# Design review: a nanobody against a HicB family antitoxin

## The starting design

The starting design was a 115-residue nanobody (VHH) set against a helix and neighbouring strands of its target, a type II toxin-antitoxin system HicB family antitoxin from Rhizorhabdus. All structures and binding effects here were computed, and none was tested experimentally.

Target sequence, possibly a single domain: MGIYLKGLELYPARVHCEGGLYQADFIDIPHCRAYGTSAIEAEFAAAEALQQHAQMLGRYGRHLPLPSIPAREHRLPDSYVAFIPAPAV

Starting nanobody: QVQLVESGGALVQPGGSLRLSCAASGFTGPPGTIRWYRQAPGKEREWVAGMLVVIDSPSYEDSVKGRFTISRDDARNTVYLQMNSLKPEDTAVYYCNVFSGQYYWGQGTQVTVSS

Numbering is sequential along each chain, not by an antibody scheme. On the helix, binder R35 formed salt bridges with target E41 and E48, while binder T33 and Y103 hydrogen-bonded to E48. Binder T33, R35, L52 and S59 surrounded target F44, and F99 lay against target E48, Q51 and Q52. Framework residues Y37 and W47 met target E41, with W47 also covering I40. Binder L52, V54 and I55, in CDR2, reached the target's strands around P85.

Every substitution was in the binder, and each mutant was made from the current lead and compared with it.

## The helix face and the strands

Incorporating R35V and L52V was predicted to reduce affinity sharply, and no reliable pose emerged. Valine could not replace the charge that R35 offered target E41 and E48, and had less reach than L52 toward target F44 and P85. Either loss could have been responsible.

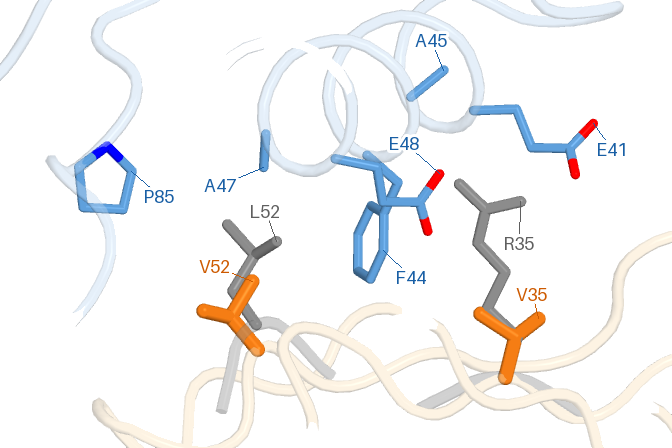
R35V and L52V overlaid on the earlier pose near target E41, F44, E48 and P85, with old side chains gray, new ones orange and target residues blue. Here and below, any dashes link polar atoms that lie close in one sampled model; the text goes by what most predictions agree on, which may be fewer bonds.

Under V54N and S57P, predicted affinity went down steeply, leaving the pose uncertain. V54 had packed against target L8, P85 and A88, a nonpolar patch that may suit an amide poorly. S57 had only grazed target F44, but proline could have distorted CDR2.

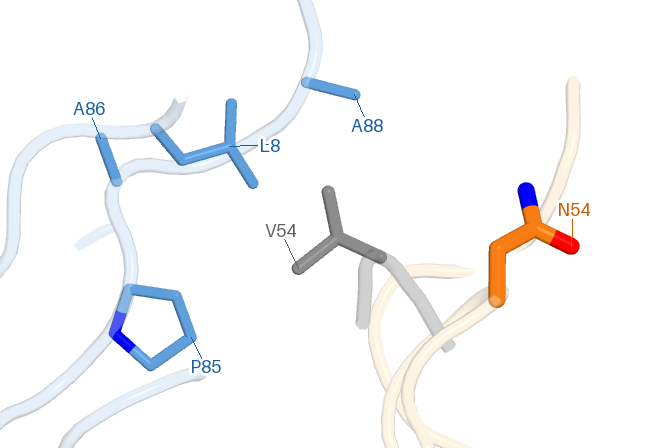
V54N overlaid on the earlier pose beside target L8, P85 and A88.

The V54Y and I55N mutant was modelled as a far poorer binder, without a dependable pose. I55 had rested on target L5, K6 and P85, with a backbone hydrogen bond to K6. Asparagine gave up that hydrocarbon surface while tyrosine added bulk next door, and their effects could not be separated.

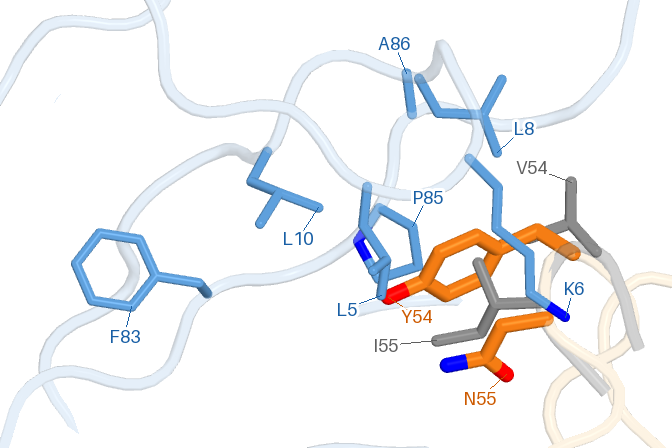
V54Y and I55N overlaid on the earlier pose near target L5, K6, L8 and P85.

## CDR3 and CDR1 around target E48

With Y103H, interaction with the target was predicted to be favoured, and this mutant became the current lead. Histidine kept the hydrogen bond to target E48 without tyrosine's packing there. Binder G101 gained a backbone hydrogen bond to target Q52, and W47 gained contact with target F44 as R35 lost it. The smaller ring may have let the binder settle differently.

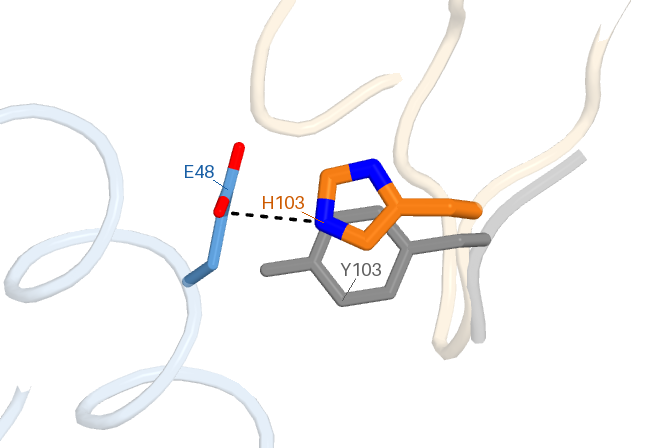
Y103H beside target E48.

The binder with D56N and H103Y was computed to underperform the current lead. Position 56 made no lasting contact in either form. Tyrosine packed on target E48 again, while the new W47 and G101 contacts disappeared. This mirrored the previous result and pointed to position 103, though D56N may have contributed.

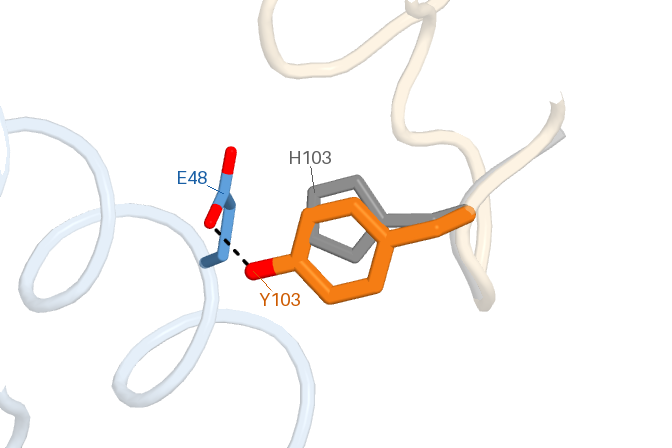
H103Y beside target E48.

Modelling T33R suggested much poorer binding, with no credible pose. Threonine had fitted against target F44 and E48 and hydrogen-bonded to the latter. Although arginine complements glutamate in charge, it was probably too long for this spot.

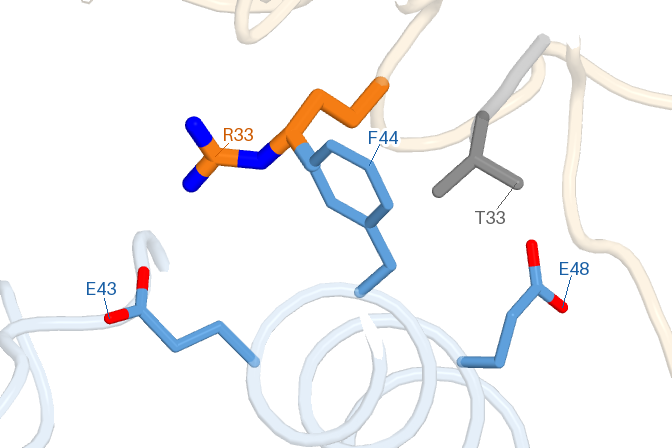
T33R near target E43, F44 and E48.

Incorporating G32V and L52I was predicted to boost affinity, and both were carried forward. Where glycine had only brushed target Q51, valine packed against A47, E48 and Q51. Isoleucine kept target F44 and P85 and added A47. Binder G101 gained a backbone hydrogen bond to target Q51, and R35 regained F44 as S59 loosened from it. Better filling around the small A47 side chain plausibly helped, but neither substitution was tested alone.

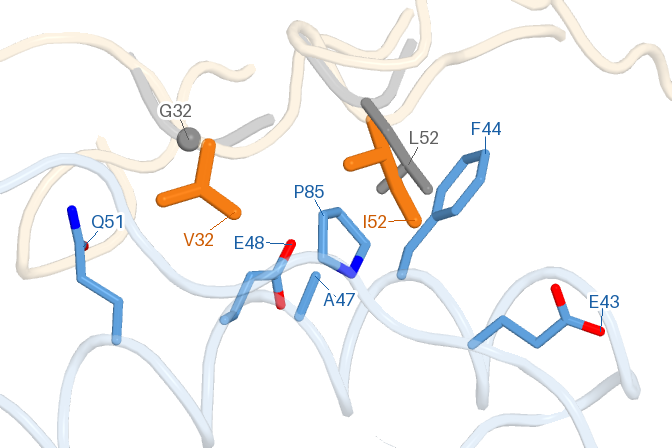
G32V and L52I around target F44, A47, E48, Q51 and P85.

Under H103V, predicted affinity went down. Valine's side chain cannot hydrogen-bond, so the link to target E48 vanished with nothing in its place, which likely explained the decline.

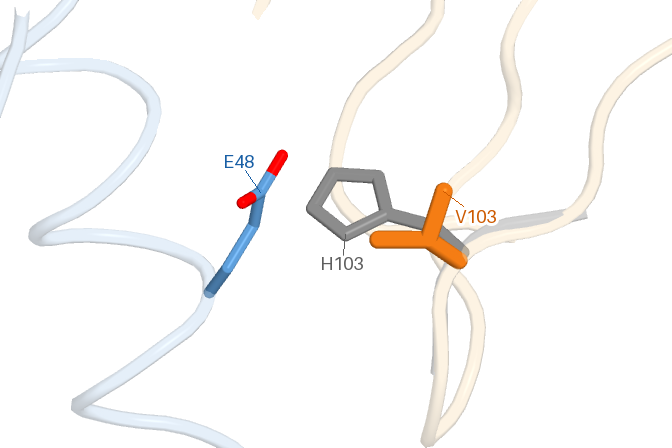
H103V near target E48.

## The loops around target F44, Q51 and P85

The P30A, R35L, V54F and F99L mutant was expected to bind far more weakly. Leucine at 35 kept target F44 but forfeited the salt bridges to E41 and E48, and the hydrogen bonds from binder T33 to E48 and G101 to Q51 also went. A30 lost a marginal contact, and L99 traded target Q52 for A45. F54 spread onto target A86 and P87, and G101's backbone bonded to E48, but such gains apparently could not offset the disrupted polar network.

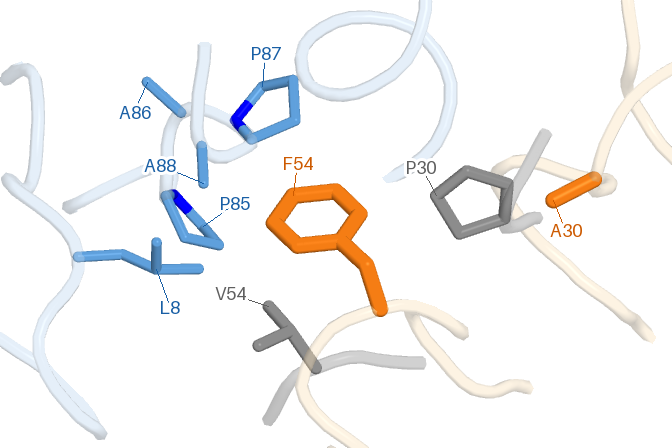
V54F and P30A with target L8 and P85 through A88.

With V32I, I52M, S59K and F99V, interaction was predicted to be strongly disfavoured. I32 kept valine's partners, M52 added target E43, and K59 packed on target I40 and F44. However, V99 no longer reached target Q52, binder H103 lost its hydrogen bond to E48, and W47 left F44. Those losses may have outweighed the added packing.

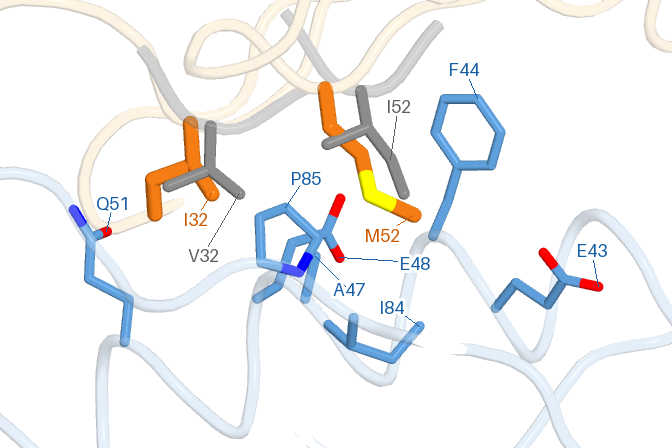
I52M and V32I near target E43, F44, A47, Q51 and P85.

The binder with G50R fell far behind the current lead in the prediction and had no trustworthy pose. Glycine had sat just within reach of target F44, probably leaving too little room for a long side chain.

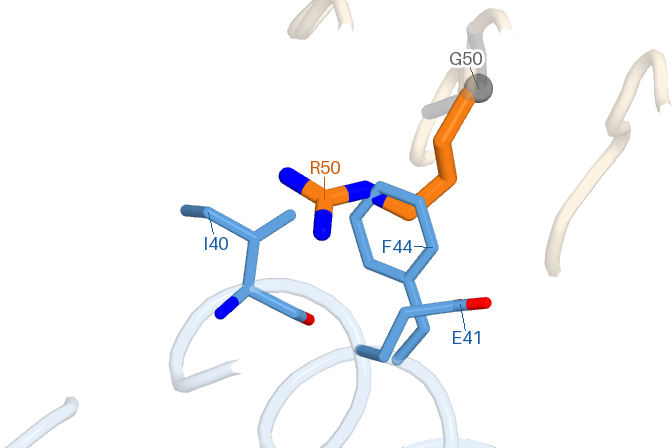
G50R overlaid on the earlier pose near target I40, E41 and F44.

Modelling I34A, V54A, D56S and S100N suggested better binding, and this mutant became the current lead. N100 hydrogen-bonded to target Q51, which serine had scarcely reached. A54 kept target P85 but released L8, while A34 and S56 lightly touched target F44 and K6, respectively. Binder S59 regained F44, and W47 lost target E41 and F44. The amide pairing with Q51 was a plausible contributor, although no mutant isolated it.

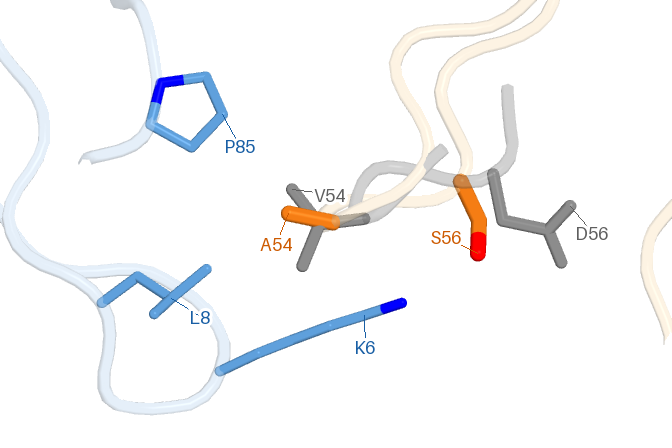
V54A and D56S near target K6, L8 and P85.

Incorporating I52A, I55L, N100G and H103K was predicted to reduce affinity greatly. A52 no longer reached target A47 or P85, L55 lost target L5, and G100 gave up the hydrogen bond to target Q51. K103 made no stable contact, though histidine's touch on target E48 was by then faint. Binder W47 and S59 also lost packing. New backbone hydrogen bonds from binder T28 and P30 to target Q55 and Q51 apparently did not compensate.

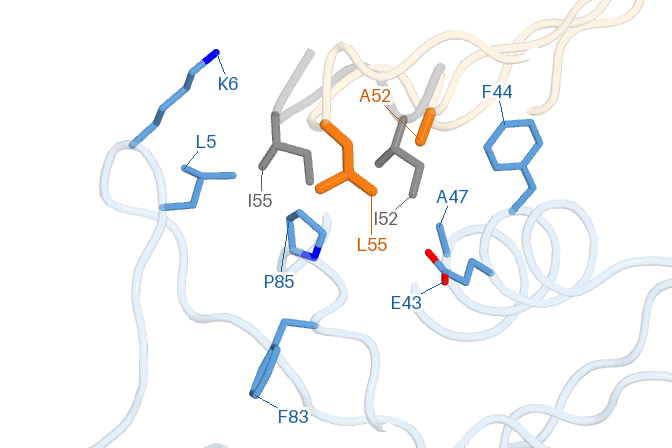
I52A and I55L near target L5, F44, A47 and P85.

Under R35H and G50L, predicted affinity dropped steeply and the pose became unreliable. Histidine, shorter and mostly neutral, was unlikely to preserve R35's salt bridge with target E48. Leucine may also have crowded target F44.

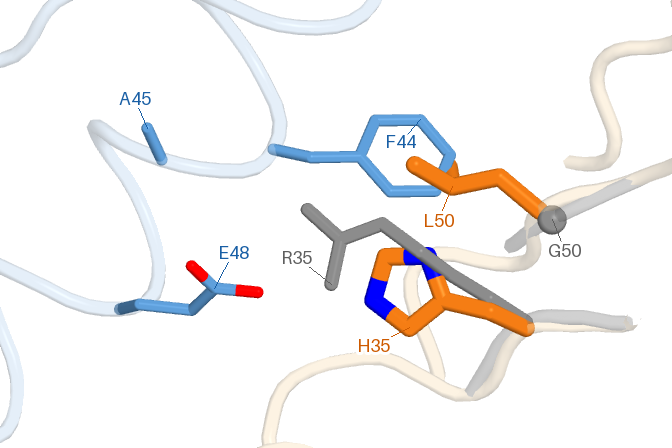
R35H and G50L overlaid on the earlier pose near target F44, A45 and E48.

The A34Y and A54P mutant was modelled as a poorer binder. Y34 still only skimmed target F44, P54 regained target L8 alongside P85, and binder P30 picked up target A88. The contacts did not explain the decline.

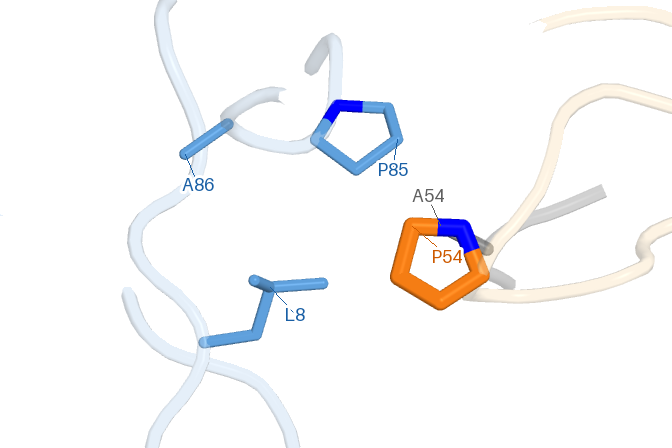
A54P beside target L8, P85 and A86.

With T33A, I52R, S56N and F99G, interaction was predicted to be heavily disfavoured, and no convincing pose was found. The substitutions removed T33's hydroxyl from target E48 and F99's ring from E48 and Q52, and put a charge where I52 had met nonpolar target F44, A47 and P85. Any of these could have sufficed, whereas S56 had offered little contact to lose.

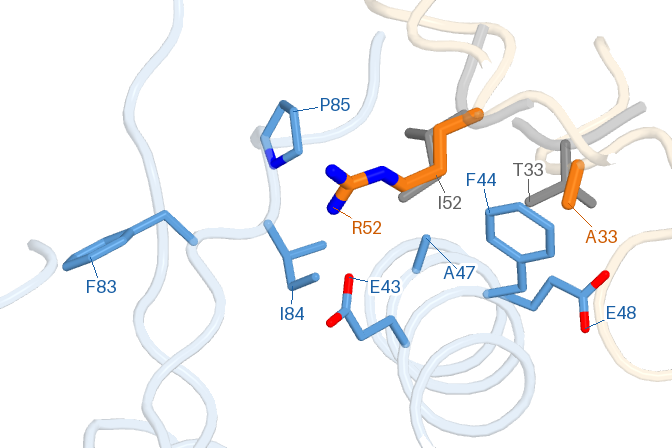
I52R and T33A near target F44, A47, E48 and P85.

The binder with G50E was computed to underperform the current lead badly, again without a settled pose. Positive, nonpolar and negative replacements had now all fared poorly here, leucine in combination with R35H. Lack of space beside target F44 seemed a likelier cause than charge.

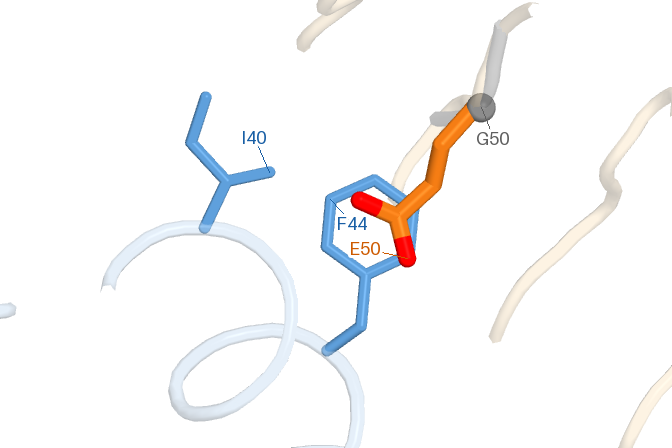
G50E overlaid on the earlier pose near target I40 and F44.

## The margins of the interface

Modelling S59G and G101W suggested essentially unchanged binding, so the current lead stayed. Tryptophan packed on target Q51 and Q55 and kept the backbone hydrogen bond to Q51, but lost the one to Q52. G59 withdrew from target I40 and F44, while binder W47 regained E41 and F44. Gains and losses may have cancelled.

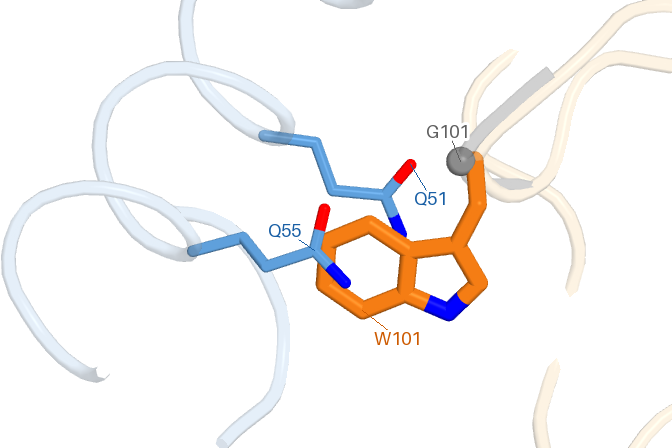
G101W beside target Q51 and Q55.

Incorporating I55L was predicted to leave affinity about the same, and it was not retained. Leucine kept target P85 but lost L5, and binder S59 slipped off target F44. These contacts seemed dispensable, and the large drop in the earlier mutant containing I55L probably needed its other substitutions.

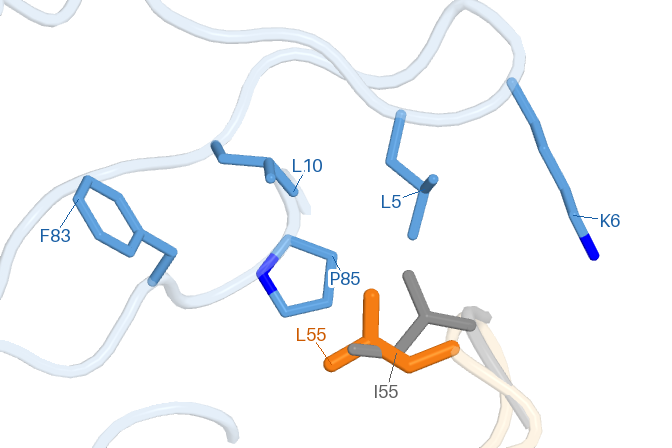
I55L near target L5, K6 and P85.

## The interface as a whole

The best design overall carried G32V, I34A, L52I, V54A, D56S, S100N and Y103H. It had a confidently modelled interface and was predicted to bind far better than the starting design.

Final nanobody: QVQLVESGGALVQPGGSLRLSCAASGFTGPPVTARWYRQAPGKEREWVAGMIVAISSPSYEDSVKGRFTISRDDARNTVYLQMNSLKPEDTAVYYCNVFNGQHYWGQGTQVTVSS

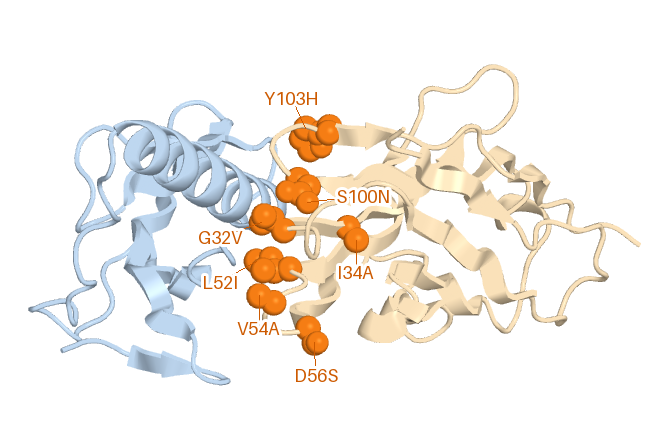
The final complex, with the target pale blue, the binder pale orange and side chains that differ from the start as orange spheres.

The predictions favoured a binder centred on target F44 and E48, with a small hydroxyl side chain at binder position 33 and arginine at 35. The salt bridge to E48 persisted, while the one to E41 did not. Branched hydrophobic residues, V32 and I52, suited the surface around target A47, and alanine at 54 with isoleucine or leucine at 55 sufficed to cover target P85. Near target Q51 and Q52, the favoured arrangement was an aromatic F99, an amide at 100 and backbone hydrogen bonds from 101. Histidine at 103 outperformed tyrosine and valine, although its own contact later faded.

The predictions argued most clearly against replacing G50 with a large residue or putting arginine at 33. Mutants that replaced R35 or shrank position 52 or 99 also fared much worse, though always alongside other substitutions. Added bulk and extra contacts did not reliably improve predicted binding.